Designing a nanobody against a Pseudomonas Rap1a domain protein

The target is a Rap1a immunity protein domain-containing protein from Pseudomonas.

Target sequence: MKAWIGATAIIGTLASGSAMALDGNGLLSSCQTTIKYSEGDKNVSAFDVGQCTGMVDGVEGAILVLNDSVTSNMKTCYPVAGTTNIQKARIVVKYLQEHPDQLHLPASMLTVIAYMGAFPCKK

Starting nanobody, numbered sequentially along its chain: QVQLVESGGGLVQAGGSLRLSCAASGIYFILGTLAWYRQDPGKQRALVARIYLRGDIDYDDSVKGRFTISRDNAKNTVHLQMNSLKPEDTAVYYCNAFNDLSVQNYWGQGTQVTVSS

In silico complex, binder last:
Amino acid sequence: MKAWIGATAIIGTLASGSAMALDGNGLLSSCQTTIKYSEGDKNVSAFDVGQCTGMVDGVEGAILVLNDSVTSNMKTCYPVAGTTNIQKARIVVKYLQEHPDQLHLPASMLTVIAYMGAFPCKK
Amino acid sequence: QVQLVESGGGLVQAGGSLRLSCAASGIYFILGTLAWYRQDPGKQRALVARIYLRGDIDYDDSVKGRFTISRDNAKNTVHLQMNSLKPEDTAVYYCNAFNDLSVQNYWGQGTQVTVSS
Repeated sequence: MKAWIGATAIIGTLASGSAMALDGNGLLSSCQTTIKYSEGDKNVSAFDVGQCTGMVDGVEGAILVLNDSVTSNMKTCYPVAGTTNIQKARIVVKYLQEHPDQLHLPASMLTVIAYMGAFPCKK
Repeated sequence: QVQLVESGGGLVQAGGSLRLSCAASGIYFILGTLAWYRQDPGKQRALVARIYLRGDIDYDDSVKGRFTISRDNAKNTVHLQMNSLKPEDTAVYYCNAFNDLSVQNYWGQGTQVTVSS
């Protein structure tokens, strides 16, 4: 019962957003690794593959839940047939490589923007 | 805590130029629709220029061809280049950021632009 006190001391690390940011640099590296894995390179970090696939799948899922709640400018229109995580990784890598000046921004925000560019809604 | 800080206003001679800048903290402009508004004494704020999330741009007719709005998402800034200034451009100019996700508007404190004849 007293072992809990040690975990409380870690709370002082805190804060807010600074500890949480996977940025575009990390996402680019992880998704490049994930693409290599899909192309047959078995000597890749499982963590990197999981980080990329988790991000690209998780952001798509969040957009699908929120799509009816956002303005038309934010809407993303995914193909009816769906997309694979490798296709999404390639979309994200292309965006990140085209915008090296943005790589310090949060990975999730860059992923949203990459999808909005790749899957625009007509009208 | 969201803050928008304008800079670049001041007094300028007619025919001159100014560049207004707005820097944000607490929000990311990359996910927003950004605008410049002006306010004349006793009137409501009026749109001068807007740059949408996807890059489309709207200008008030009175400033088309003279003003250019631009955004720098990496630096979290939006700018208004004001060329060929006229005395009627004199106003307080406000930076506006609209978060399309949260449907929230954020405003700067305003910067005075004064154009002398």

Nothing here is measured experimentally: all structures and binding effects are computational predictions.

What would you expect from I30F+T33S+R54Q+D100R? In the binder, I30 rests on target I113, T33 grazes N73, R54 hydrogen-bonds to the backbone of N73, K75 and M116, and D100 bonds to T71. Expect weaker binding, likely. No reliable complex emerges, though disturbing two hydrogen-bonding residues is a plausible cause.

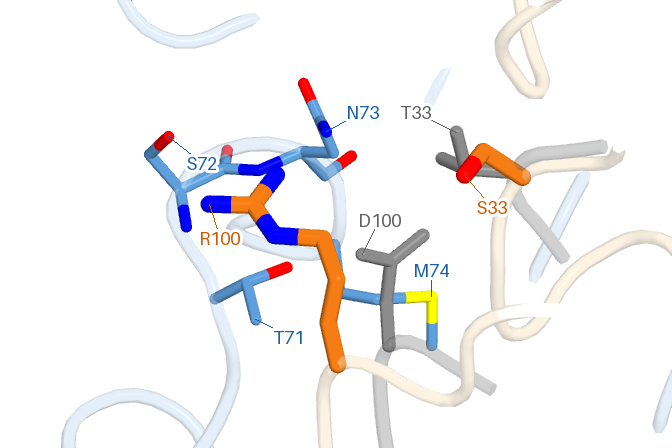
D100R and T33S overlaid on the parent's pose near target T71, N73 and M74, with old side chains gray, new ones orange and target residues blue. The close-ups each come from a single predicted structure, whose polar contacts are dashed; the discussion ignores those that don't recur across predictions.

Were the binder to carry I30L+T33S+L53F, how would it fare? Besides the two CDR1 sites, this changes L53 in CDR2, which lies against target M74 and M116. Likely worse than the parent. Its placement is uncertain, but a phenyl ring may crowd those methionines.

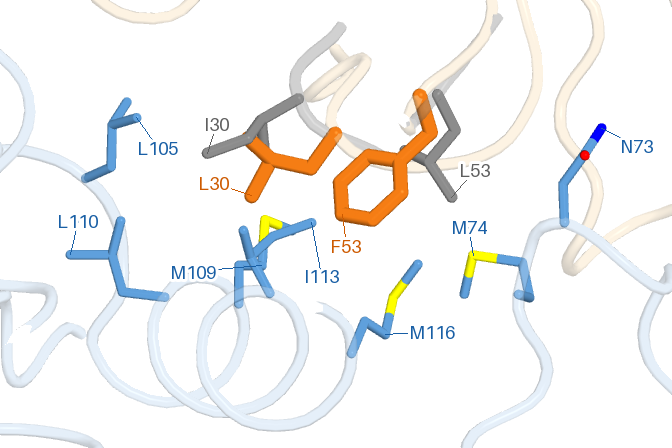
L53F and I30L overlaid on the parent's pose near target M74, M109, I113 and M116.

Would you keep Y28V+I30V+L53H+D100Y? Binder Y28 covers target L105, P106 and M109, while the other three meet I113, M74, M116 and T71. Drop it; predicted binding suffers. The model cannot place it reliably, and two smaller CDR1 side chains may leave hydrophobic surface uncovered.

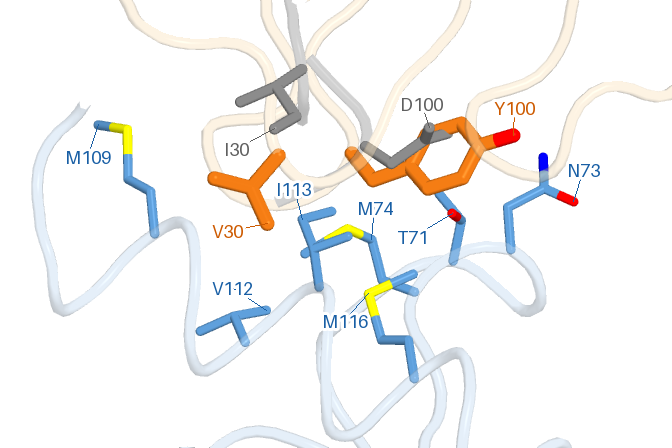
D100Y and I30V overlaid on the parent's pose near target T71, M74 and I113.

What would you expect from D100E alone? This CDR3 aspartate bonds to target T71 and lies against T71 and M74. Expect stronger binding, probably, making this the new parent. E100 bonds to both T71 and N73 and touches N73 and M74, although binder L31 loses I113. The extra methylene seems to extend the carboxylate's reach.

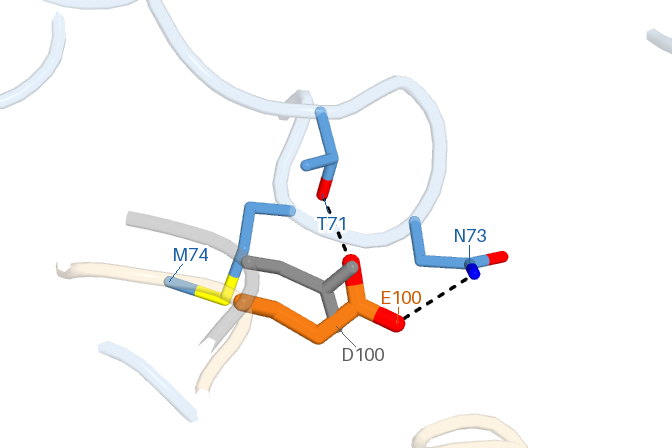
D100E beside target T71, N73 and M74.

How would Y28R+L53K+V103L fare? Binder Y28 and L53 cover hydrophobic patches, and V103 in CDR3 only brushes target T71. Likely worse than the parent. No dependable pose results, perhaps because two charges now face nonpolar surface.

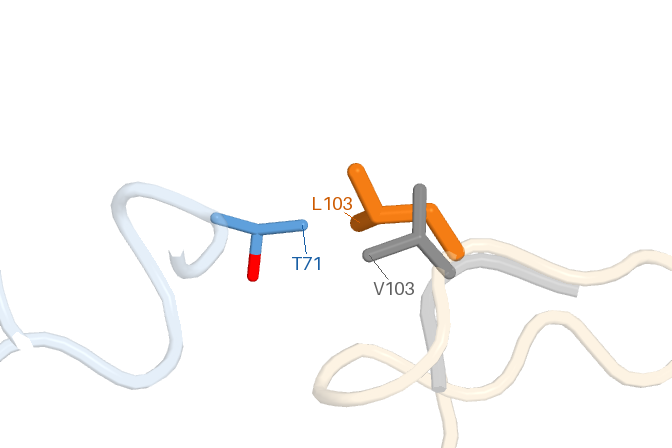
V103L overlaid on the parent's pose near target T71.

Would you keep I30L+Y52Q+L101F? Binder I30 now touches target M109 and I113, Y52 skims N73, and L101 rests on M74. Drop it; predicted binding suffers badly. Without a trustworthy complex, contacts cannot explain why.

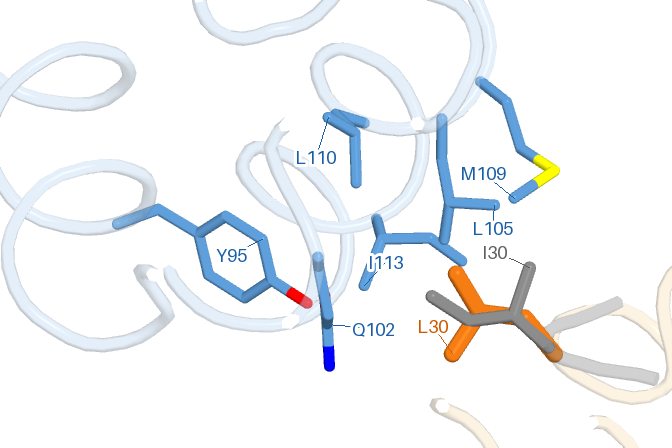
I30L near target L105, M109, L110 and I113.

What would you expect from Y28F+L31F+D56E+L101R? Binder Y28 and L31 share target M109, D56 has no stable partner, and L101 meets M74. Expect much weaker binding. The pose is unresolved, but arginine is probably a poor substitute for leucine against methionine.

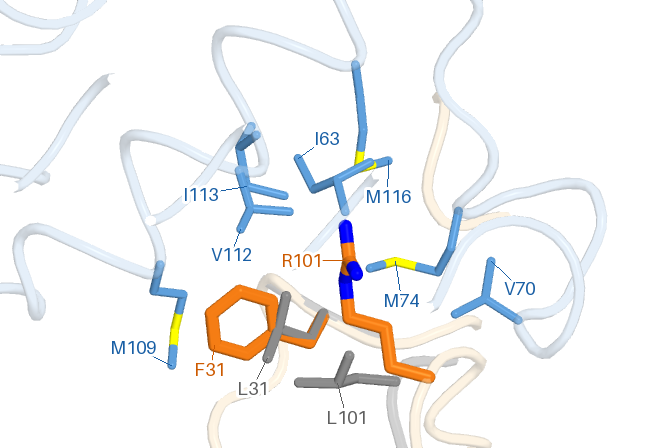
L101R and L31F overlaid on the parent's pose near target V70, M74, M109 and I113.

How would T33V fare alone? The binder's threonine just reaches target N73. Likely worse than the parent. Valine still only grazes N73, while binder L31 regains I113 and F98 loses T71. That exchange does not clearly explain the decline.

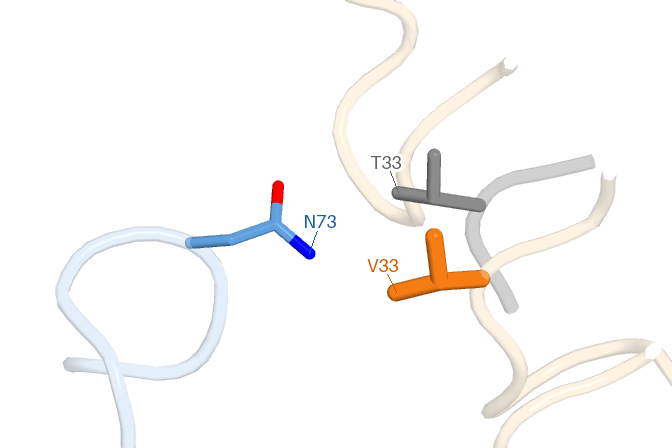
T33V beside target N73.

Would you keep I30M+L31T+R54Y+E100D? Binder I30 and L31 lie on target M109, R54 holds the backbone, and E100 bonds to T71 and N73. Drop it; predicted binding falls sharply. No convincing pose appears. Reversing the helpful glutamate change and removing R54's guanidinium may both contribute.

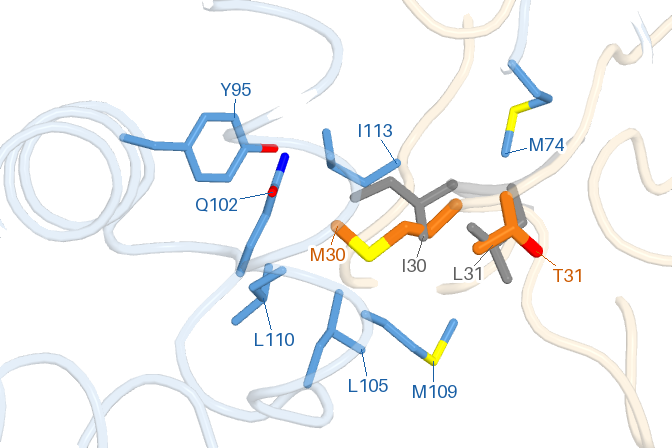
I30M and L31T near target M74, M109, L110 and I113.

What would you expect from I30L+Y52D+R54K+D56Y? Binder I30 contacts target M109 and I113, Y52 and D56 contribute little, and R54 bonds to N73, K75 and M116. Expect much weaker binding. The complex is uncertain, though lysine may be unable to span the backbone groups that arginine reaches.

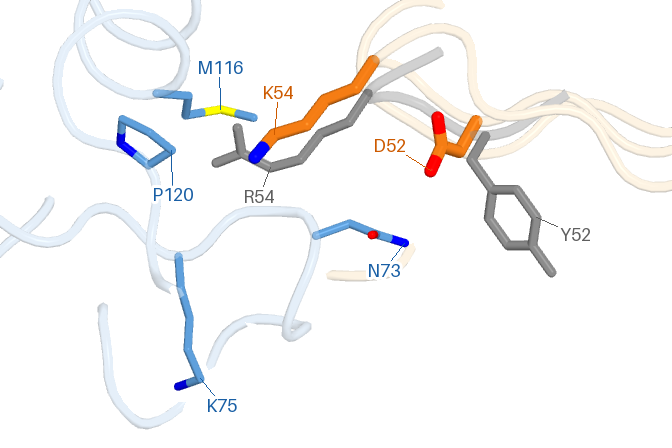
R54K and Y52D overlaid on the parent's pose near target N73, K75 and M116.

How would I30L+L31K+L53P+L101I fare? All four binder residues make hydrophobic contacts, collectively with target M109, I113, M74 and M116. Likely far worse than the parent. The model settles on no clear pose, and a lysine charge against M109 is one suspect.

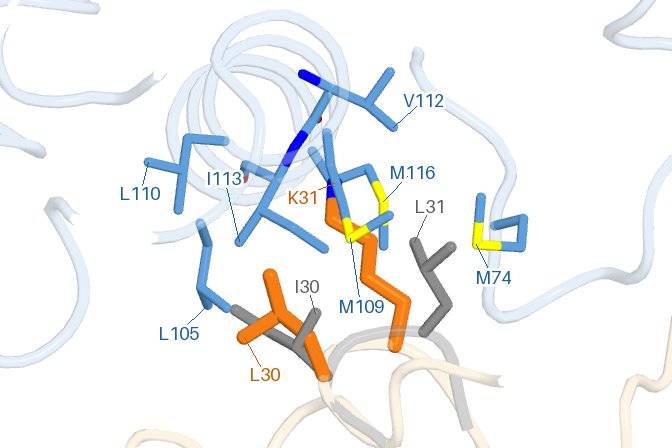
I30L and L31K overlaid on the parent's pose near target M109, V112 and I113.

Would you keep G32N+R54K+F98L? Binder G32 has no lasting contact, R54 grips the target's backbone, and F98 rests on T71. Drop it; predicted binding suffers greatly. With no reliable pose, suspicion again falls on replacing arginine, though that change is not isolated.

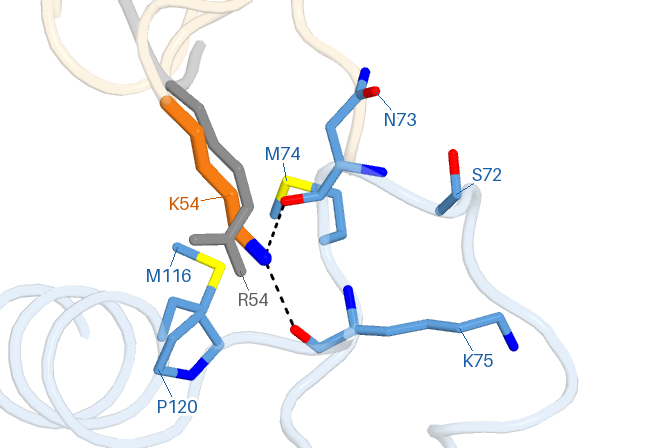
R54K near target N73, K75, M116 and P120.

What would you expect from I30L+T33V+L53P+V103K? Binder I30 lies on target M109 and I113, and L53 on M74 and M116, while T33 and V103 brush N73 and T71. Expect stronger binding, probably; this becomes the parent.

L30 adds target L110, P53 keeps M74, V33 grazes M74, and K103 bonds to the backbone of S69. Binder L31 gains V112 and I113, and Y52 settles against N73, while E100 loses N73 and F98 loses T71. Broader hydrophobic coverage may outweigh those losses. Three of these changes appeared in losing variants, so context seems to matter and none earns sole credit.

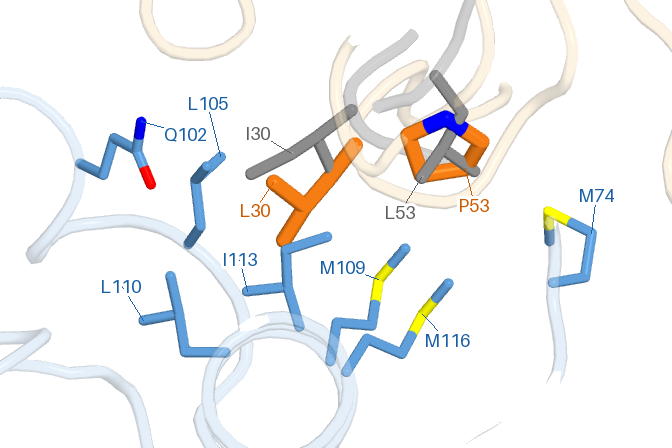
I30L and L53P near target M74, M109, L110, I113 and M116.

How would F98N+L101F+S102A fare? In this parent's CDR3, F98 and S102 have no stable partners, and L101 lies against target L66 and V70. Likely better than the parent, which it replaces. F101 keeps both contacts and adds M74 and V112, while N98 and A102 stay unengaged. Binder L30 gains L105, and K103 loses its S69 bond. The ring may fill this hydrophobic patch better, though it is not tested alone and appeared in an earlier losing combination.

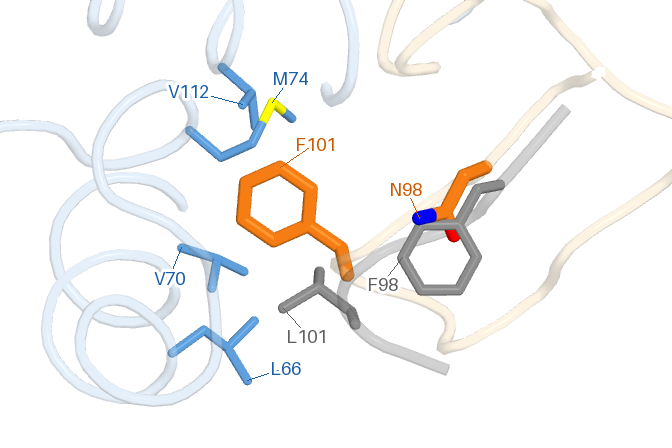
L101F and F98N near target L66, V70, M74 and V112.

Would you keep Y52W+R54P+D56K+K103R? Binder Y52 rests on target N73, R54 adds contact with P120 to its backbone bonds, and D56 and K103 skim N73 and S69. Drop it; predicted binding falls steeply. The pose is doubtful, but proline cannot donate the hydrogen bonds that arginine does.

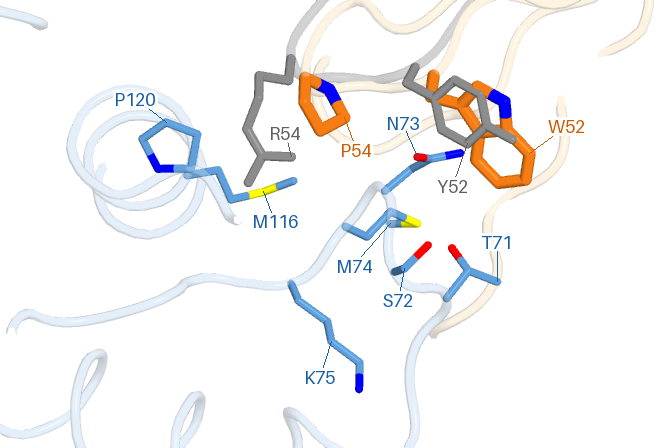
R54P and Y52W near target N73, K75, M116 and P120.

What would you expect from Y28N+Y52N+R54G+K103R? Binder Y28 covers target L105, P106 and M109, Y52 meets N73, R54 holds the backbone, and K103 grazes S69. Expect weaker binding, likely. N28 only brushes L105, G54 skims I113, M116 and G117, and R103 finds no partner. Binder L30 loses L110, F101 loses V112, and A74 loses its bond to H104. New bonds from binder N52 and R50 to N73 apparently cannot compensate.

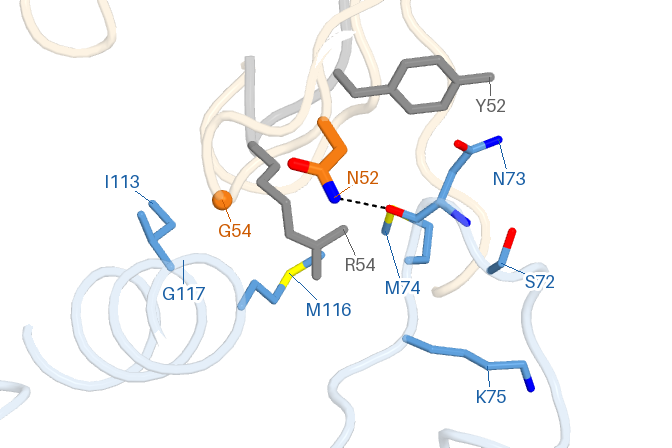
R54G and Y52N near target N73, I113, M116 and G117.

How would Y28E+L30W+Y52V+R54E fare? Binder Y28 and L30 cover the target's patch from L105 to I113, Y52 touches N73, and R54 bonds to the backbone. Likely far worse than the parent. No credible pose emerges. Glutamate probably suits neither nonpolar surface nor backbone carbonyls.

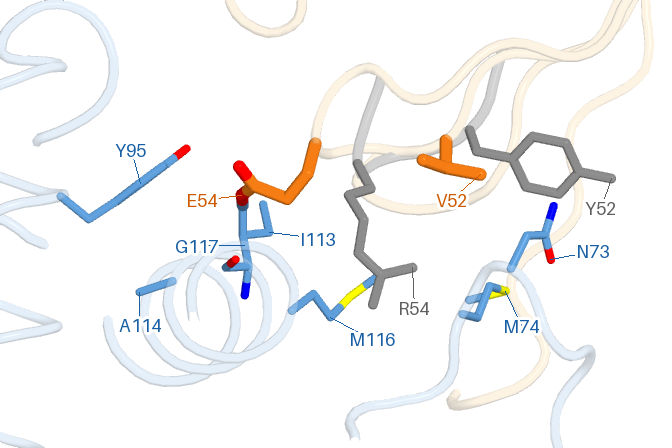
R54E and Y52V near target N73, M74, I113 and M116.

The best design carries I30L+T33V+L53P+F98N+D100E+L101F+S102A+V103K. Its modelled interface is confident, and it is predicted to bind far better than the starting nanobody.

Final sequence: QVQLVESGGGLVQAGGSLRLSCAASGIYFLLGVLAWYRQDPGKQRALVARIYPRGDIDYDDSVKGRFTISRDNAKNTVHLQMNSLKPEDTAVYYCNANNEFAKQNYWGQGTQVTVSS

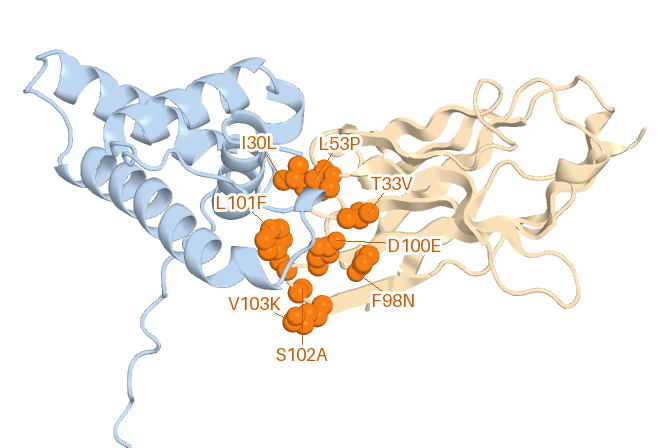
The final complex, with the target pale blue, the binder pale orange and the side chains that differ from the start as orange spheres.

The predictions favor a binder that covers two hydrophobic areas. Target L105, P106, M109, L110, V112 and I113 take an aromatic Y28 and aliphatic L30 and L31. Target L66, V70, M74, V112 and M116 take the ring of F101 alongside compact V33 and P53.

They also favor arginine at binder position 54, bonding to the backbone of target N73, K75 and M116, and glutamate at 100, bonding to T71. Binder Y52 rests on N73, and framework A74 touches D101 and Q102 and makes a backbone bond to H104. Binder D72 sits near the like-charged target D101, a possible repulsion left untested.

The predictions argue against putting charges on the hydrophobic areas or replacing binder Y28, L31 or R54. Every variant that did so is predicted to bind worse, although each carried other changes too.